The nanobody in this run covers a mostly helical patch on bacterial ribose 5-phosphate isomerase B. Two stretches of the enzyme's chain meet here, presenting a mix of nonpolar, polar and acidic side chains.

Target sequence: MKIALGCDHIVTEIKDEVHQYLLSLGHEVIDCGTHDKERTHYPIYALKVAQHVANHSVERGIVICGTGVGISVSATKVKGTRVVLTRDAYTARMAREKYDANVLGMGGRIVGMGLMQEIIDTFLATKYTEKNTKFIQSIEQLETHKDVPQLEIFDEYLQRWEAGHYTDS

Starting nanobody: QVQLVESGGGLVQAGGSLRLSCAASGSTSSIVNMGWYRQAPGKERELVAAIHLKFDATYYADSVKGRFTISRDNAKNTVYLQMNSLKPEDTAVYYCAASVRGEAGLYWGQGTQVTVSS

Predicted structure:
């Protein structure tokens, strides 16, 4: 499965462990960063992951920050995403079955790697039931989203990125 | 702790078949997935096939799809790689690997040589 993965600087090492876990299962991973522990801003990485999901270059996104809240809230602002923030596998399964969730948010300071792996496994393995489409559409009608945002909204960070202050693989 | 032991490697002619086995022992109840990697001389180790032991989800590298099949016997904590229609480019050391719940990295077997002659 093609997966986009992103995090802020708080949980870079946790994201790297998740990256290796996904690779061990044969998934194709786009690591959107961040790649070091230098302070950065989680909406950038939420946008990078969400762009891949919204443009269908990946099937799923995974976003991680300290609590998962900020990066998940940011990702849900991007048109075409259906984001779930969860700390348990049951909620991940329900989000897939009933909401057709395409982005998983988690807090790297909230859940340990064992539970995180279980949440990921459930999120990636669970199929949408195809029975709640009208409900999902009604949810999407409550929100007015602009087109998929462009990274230029973060011009200062993009300039630092090109100068080698941040890395993306 | 988990120990992995491969068997079934050897010399085979192109178009032939081999079946690799990987037996796991130790704390096997915590194994999440098992897979086969291979490394040809001068090449990086690459994932060939993997299986998730809870969901039975399988992965195959594009170079082996339709020729190789991963399977398991949970009663024996063993995974198999059935290799059919072997090609000289399949020549490598094949390693069994396992991921364990909550641990970083992989456990590795010692490797078994597969040599496909033309």

Residues are numbered sequentially along each chain, without an antibody numbering scheme. Every structure and outcome here is computed, and none has been measured.

At the outset, the nanobody's CDR1 loop meets target Y21, S24 and L25. CDR2 covers target L25, G26 and D121, while CDR3 reaches target E17, G114 and Q117. Each mutant makes its substitutions in the best design so far and is compared with it.

## Mutant 1: R101T

Binder R101, in CDR3, rests against target G114 and hydrogen bonds to its backbone. With threonine there, the design scores below the start, and the substitution is dropped. No reliable pose emerges, perhaps because threonine has neither arginine's reach nor its charge.

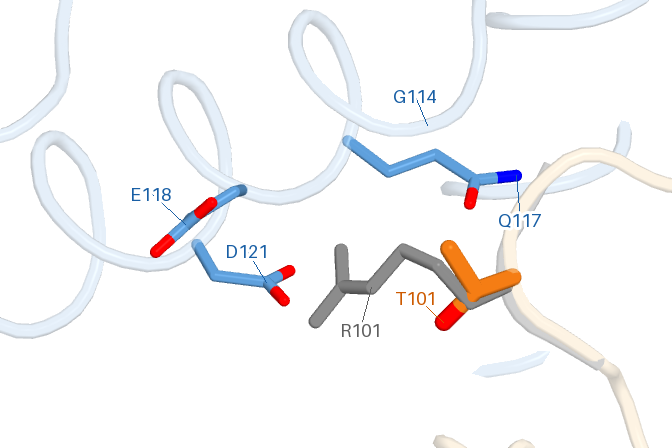
An overlay of R101T near target G114, Q117, E118 and D121, with the old side chain gray, the new one orange and target residues blue. The close-ups each come from a single predicted structure, whose polar contacts are dashed; only those that persist from model to model count as bonds in the text.

## Mutant 2: V32E/A50R/Y59E

Binder V32 in CDR1 touches target Y21. In CDR2, A50 and Y59 both lie against target L25, and Y59 also meets G26. The trio is predicted to impair binding and is set aside. Placement of the nanobody becomes uncertain. Charges probably suit these largely nonpolar contacts poorly, though no single substitution can be blamed.

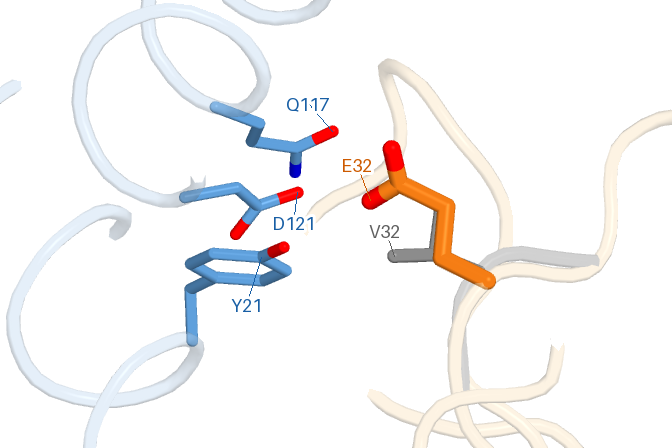
An overlay of V32E with target Y21, Q117 and D121.

## Mutant 3: N33S

In CDR1, binder N33 hydrogen bonds to target S24 and leans on L25. The modelled interface improves, and N33S is carried forward. Serine only grazes those two residues, so new contacts do not explain the gain. A smaller side chain may simply fit more comfortably.

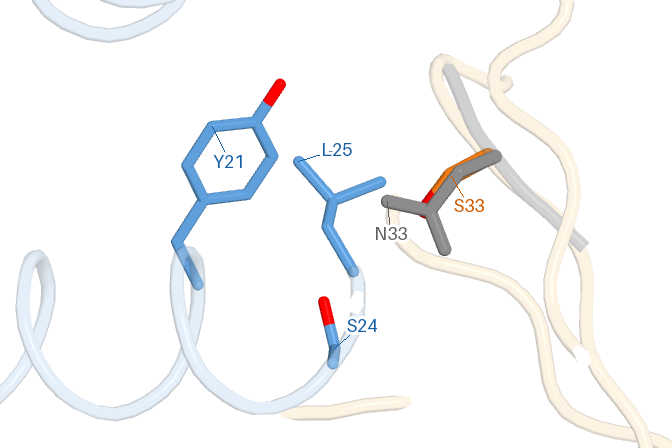
N33S beside target Y21, S24 and L25.

## Mutant 4: F55N/R101Q/G102R

Binder F55 in CDR2 lies on target D121 and A125. R101 touches target G114 and forms a salt bridge with E118, while binder G102 makes a backbone hydrogen bond to target Q117. This mutant scores far below the best design so far and is discarded. It has no dependable pose. An aromatic ring, a charge pair and a flexible glycine all go at once, so their effects cannot be separated.

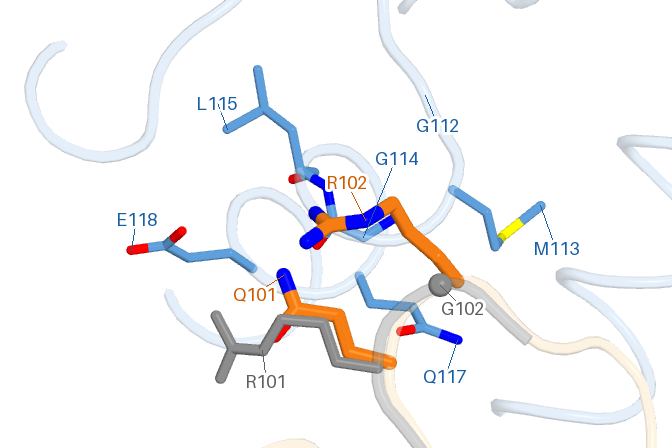
An overlay of R101Q and G102R with target residues including G114, Q117 and E118.

## Mutant 5: S33Y

Binder S33 makes only glancing contact with target S24 and L25. Tyrosine is predicted to impair binding severely, so serine stays. The complex cannot be modelled with confidence, which suggests there is little room for a ring here.

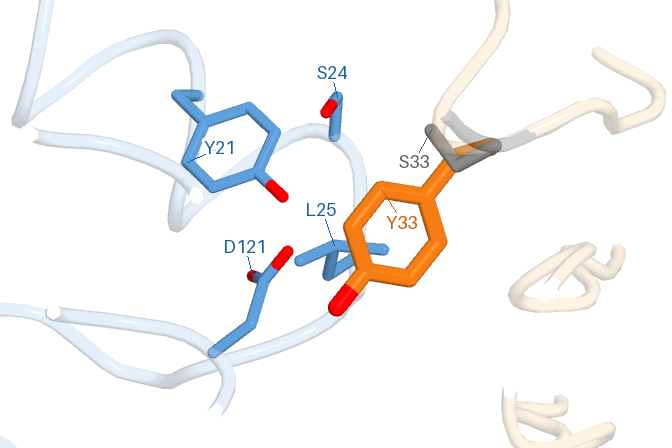
An overlay of S33Y with target Y21, S24, L25 and D121.

## Mutant 6: V32I

Binder V32 sits against the ring of target Y21. The isoleucine version scores above the best design so far and takes its place. I32 keeps Y21 and also reaches target Q117, which gains a hydrogen bond from the backbone of binder E103. The extra carbon probably fills a gap while preserving valine's branched shape.

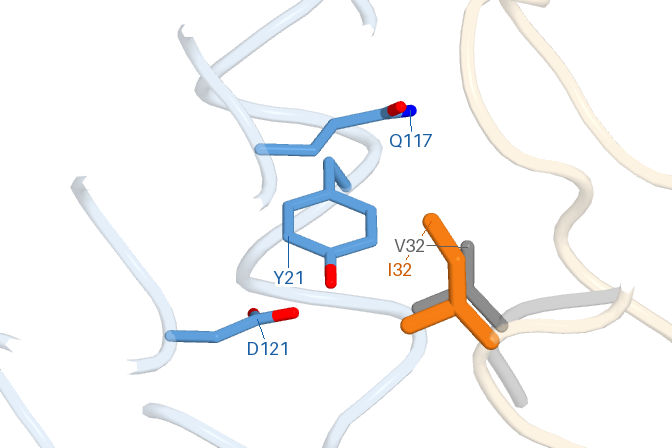
V32I among target Y21, Q117 and D121.

## Mutant 7: I32L

Binder I32 bridges target Y21 and Q117. With its isomer leucine, the modelled interface deteriorates sharply, and isoleucine is retained. The nanobody shifts, L32 finds no stable partner, and the bond from binder E103 to target Q117 disappears. Valine and isoleucine both branch at the beta carbon, next to the backbone. Leucine branches one carbon farther out, which may be a poor fit.

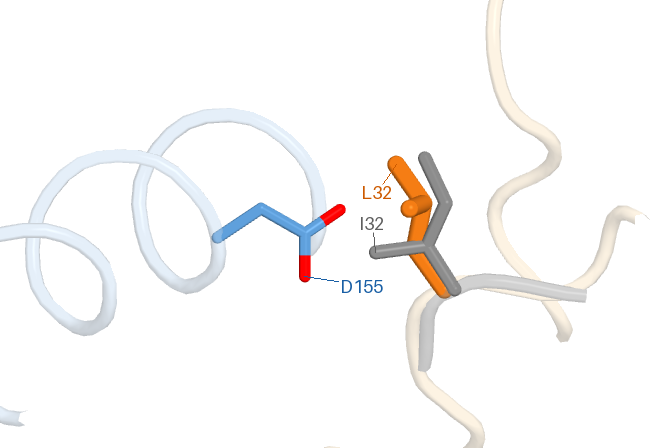
An overlay of I32L with target D155.

## Mutant 8: T28I/S33F/S99P

In the binder's CDR1, T28 has no lasting target contact and S33 just brushes target L25. Binder S99 in CDR3 rests on target Y21. The combination scores far below the best design so far and goes no further. The nanobody docks differently, with F33 on target D16, H19 and Q20, P99 on H19, and I28 still unengaged. Bulk at position 33 or proline's constraint on the backbone could each be responsible.

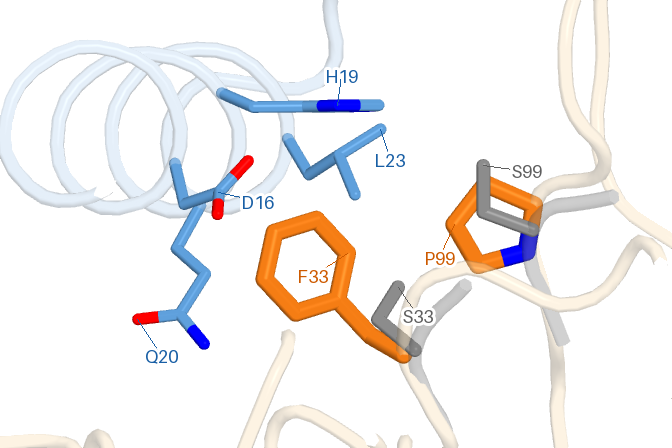
An overlay of S33F and S99P with target D16, H19, Q20 and L23.

## Mutant 9: R101H

Binder R101 now contacts target G114 and E118, hydrogen bonds to the G114 backbone and forms a salt bridge with D121. Histidine is predicted to impair binding greatly and is not kept. No convincing pose is found. Shorter, stiffer and mostly neutral, histidine seems a poor stand-in for arginine beside these acidic residues.

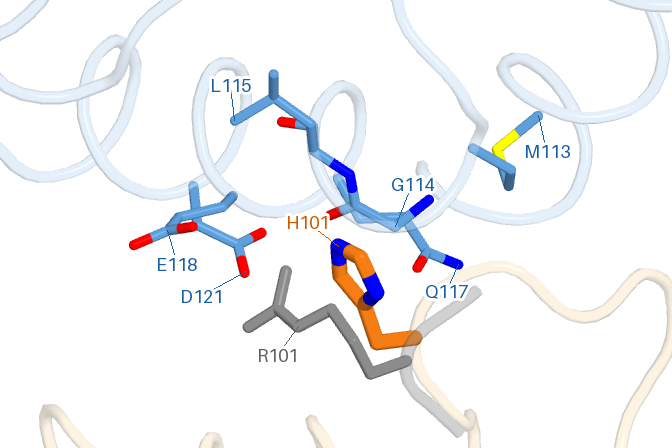
An overlay of R101H with target residues including G114, E118 and D121.

## Mutant 10: E103Q

Binder E103 in CDR3 bonds to target Q117 through its backbone. Glutamine is predicted to improve binding and joins the design. The backbone bond is unchanged, so the contacts offer no explanation. Removing a negative charge may ease repulsion from a patch that carries target E17, E118 and D121.

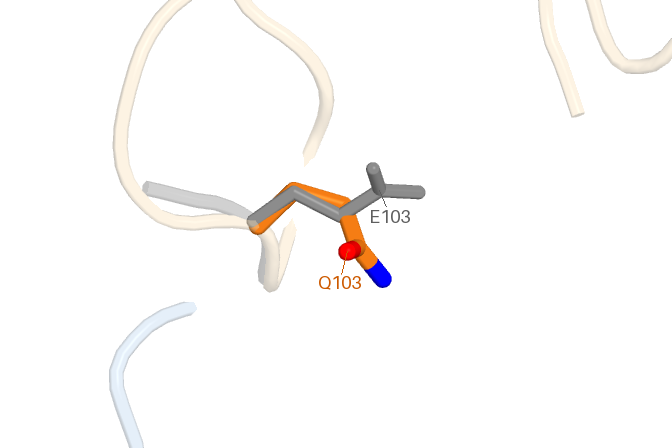
E103Q, with no target residue near enough to be drawn.

## Mutant 11: A50V/S99N/A104V

Binder A50 skims target S24, S99 lies on target Y21, and A104 in CDR3 touches target E17. With all three replaced, the modelled interface improves, making this the best design so far.

V50 settles against target L25, N99 keeps Y21 while adding a hydrogen bond to S24, and V104 stays on E17. Elsewhere, binder F55 gains target T122, binder H52 loses target L25, and binder R101 gives up its salt bridge with target D121. Modestly larger side chains plausibly fill the interface better, but the credit belongs to the set.

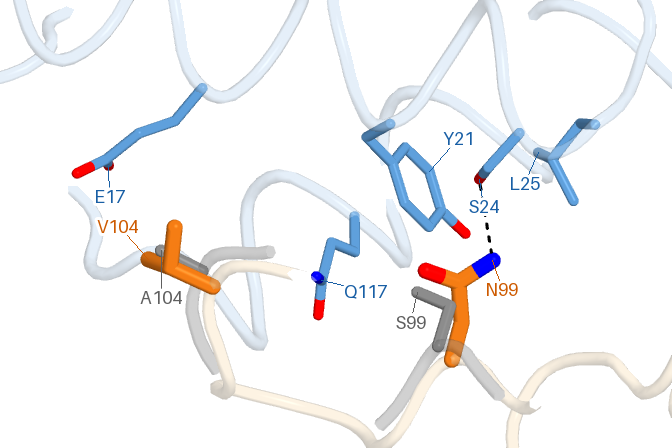
S99N and A104V with target E17, Y21, S24, L25 and Q117.

## Mutant 12: I32L

In this updated design, binder I32 still spans target Y21 and Q117. Leucine scores far below it and is rejected. The pose moves, leaving L32 faintly touching target E162 and breaking the backbone bond from binder Q103 to target Q117. Seeing this in two backgrounds strengthens the inference that shape matters at position 32.

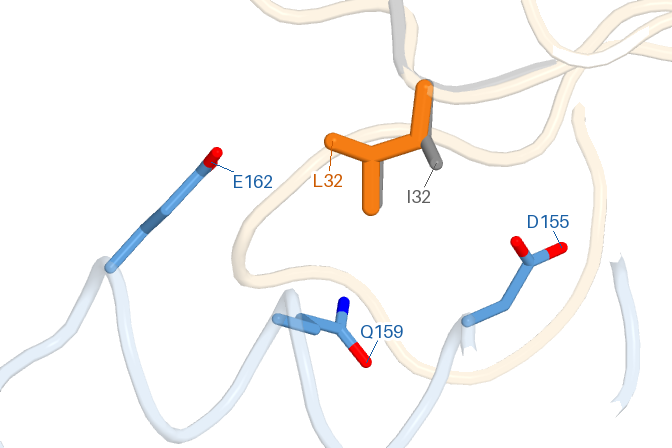
An overlay of I32L with target D155, Q159 and E162.

## Mutant 13: R101Y

Binder R101's one steady contact at this stage is target G114. The modelled interface deteriorates badly with tyrosine, so arginine remains. Y101 still meets G114 and even hydrogen bonds to the backbone of target L115, so the contacts do not account for the drop. Arginine's charge or flexibility may matter even without a persistent salt bridge.

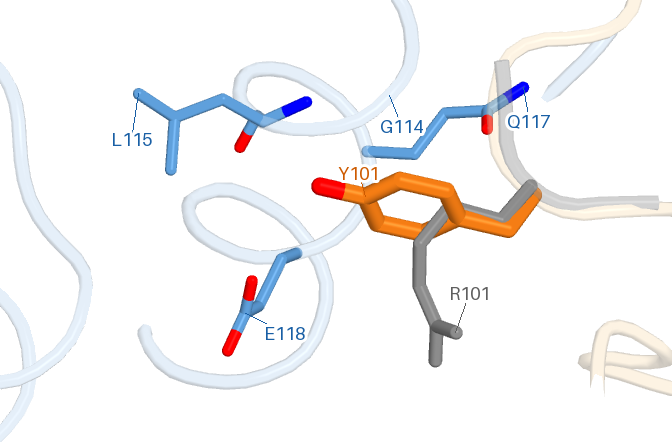
R101Y beside target G114, L115, Q117 and E118.

## Mutant 14: Q103M

Binder Q103 holds target Q117 by a backbone hydrogen bond. Methionine scores about level with glutamine, which stays in place. The bond survives, as one might expect of a contact that does not use the side chain.

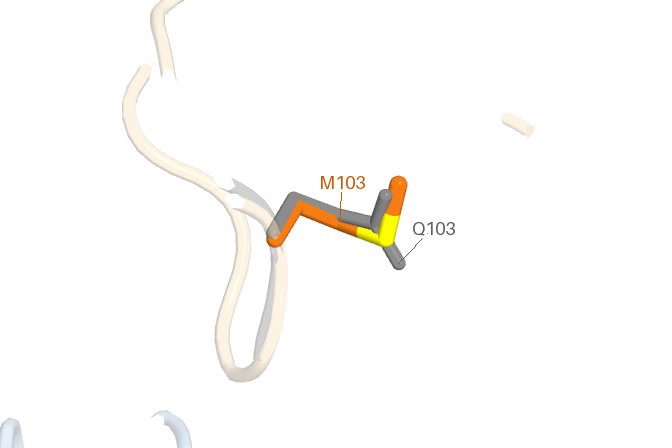
Q103M, with no target residue close enough to appear.

## Mutant 15: R101E

This substitution reverses the charge of binder R101, which lies against target G114. It is predicted to impair binding heavily and is abandoned. The nanobody has no well-defined pose. Glutamate may be repelled by target E118 and D121, although neutral replacements also fare poorly, so losing arginine is probably part of the cost.

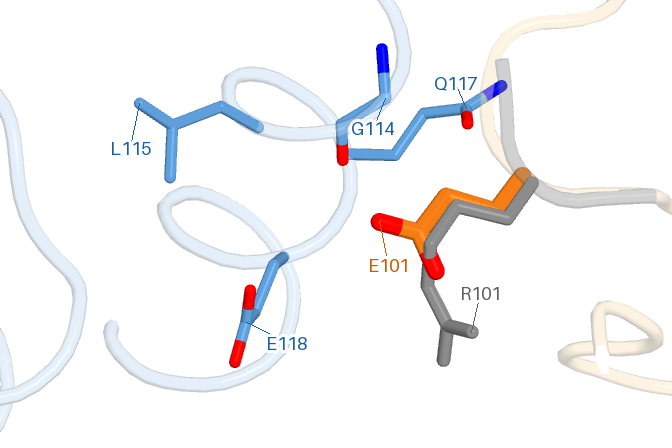
An overlay of R101E with target G114, L115, Q117 and E118.

## Mutant 16: G102F

Binder G102 has no side chain, and its backbone hydrogen bonds to target Q117. With phenylalanine the design scores far lower, and glycine is kept. F102 lies against target G114, but the backbone bonds to Q117 from binder positions 102 and 103 both vanish. Glycine likely lets the loop bend close enough to make them.

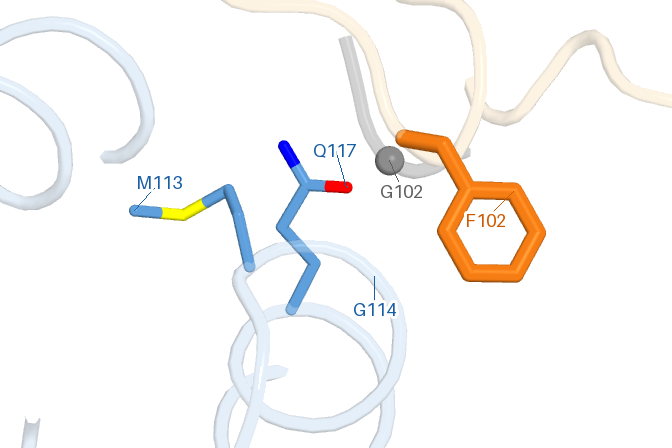
G102F near target M113, G114 and Q117.

## Mutant 17: Q103N

Asparagine shortens binder Q103, whose backbone bonds to target Q117, by one carbon. The modelled interface is essentially unchanged, and glutamine is retained. The bond persists. Three neutral residues perform alike here, supporting the idea that the earlier gain came from shedding glutamate's charge.

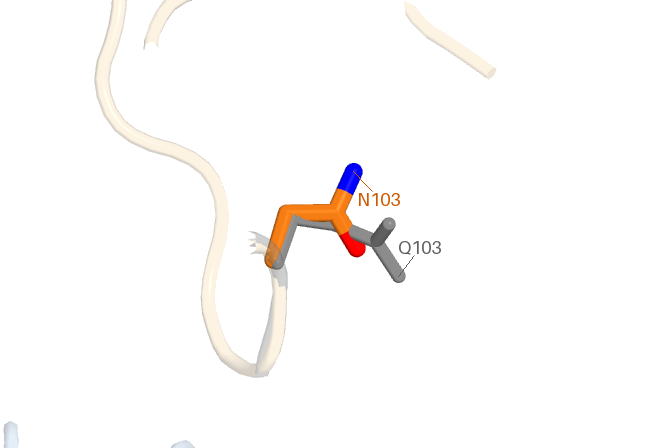
Q103N, with no target residue within drawing range.

## What this target wants

The best design overall is mutant 11, carrying V32I/N33S/A50V/S99N/E103Q/A104V. It scores far above the start, and its interface is predicted with confidence.

Final nanobody: QVQLVESGGGLVQAGGSLRLSCAASGSTSSIISMGWYRQAPGKERELVAVIHLKFDATYYADSVKGRFTISRDNAKNTVYLQMNSLKPEDTAVYYCAANVRGQVGLYWGQGTQVTVSS

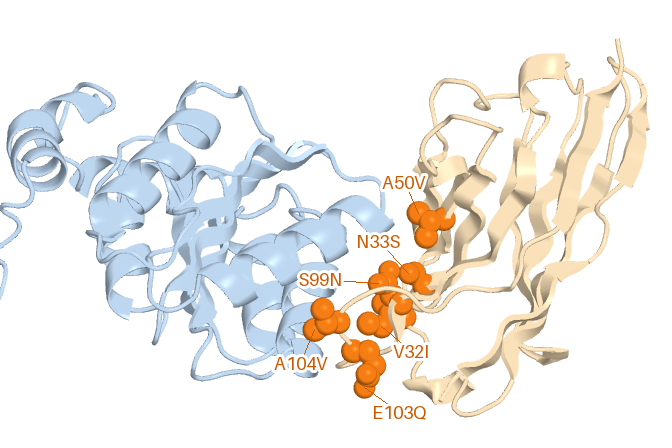
The whole final complex, with the target pale blue, the binder pale orange and side chains that differ from the start as orange spheres.

Around target Y21, S24 and L25, the predictions favor a close fit. Binder position 32 does best with isoleucine, spanning target Y21 and Q117, and position 33 with a small serine. Binder V50 on target L25, N99 on target Y21 and S24, and V104 on target E17 are favored as a group.

On the other stretch of the patch, the models favor arginine at binder 101 against target G114, glycine at 102 and a neutral residue at 103, with the last two bonding to target Q117 through their backbones. The rest of the interface comes from binder H52 on target D121, F55 on target D121, T122 and A125, Y59 on target G26, and L106 on target S24, though none of these is tested alone.

The predictions argue against leucine at binder 32, aromatic bulk at 33 or 102, negative charge at 103, and every replacement tried for R101. Charging positions 32, 50 and 59 together is also disfavored.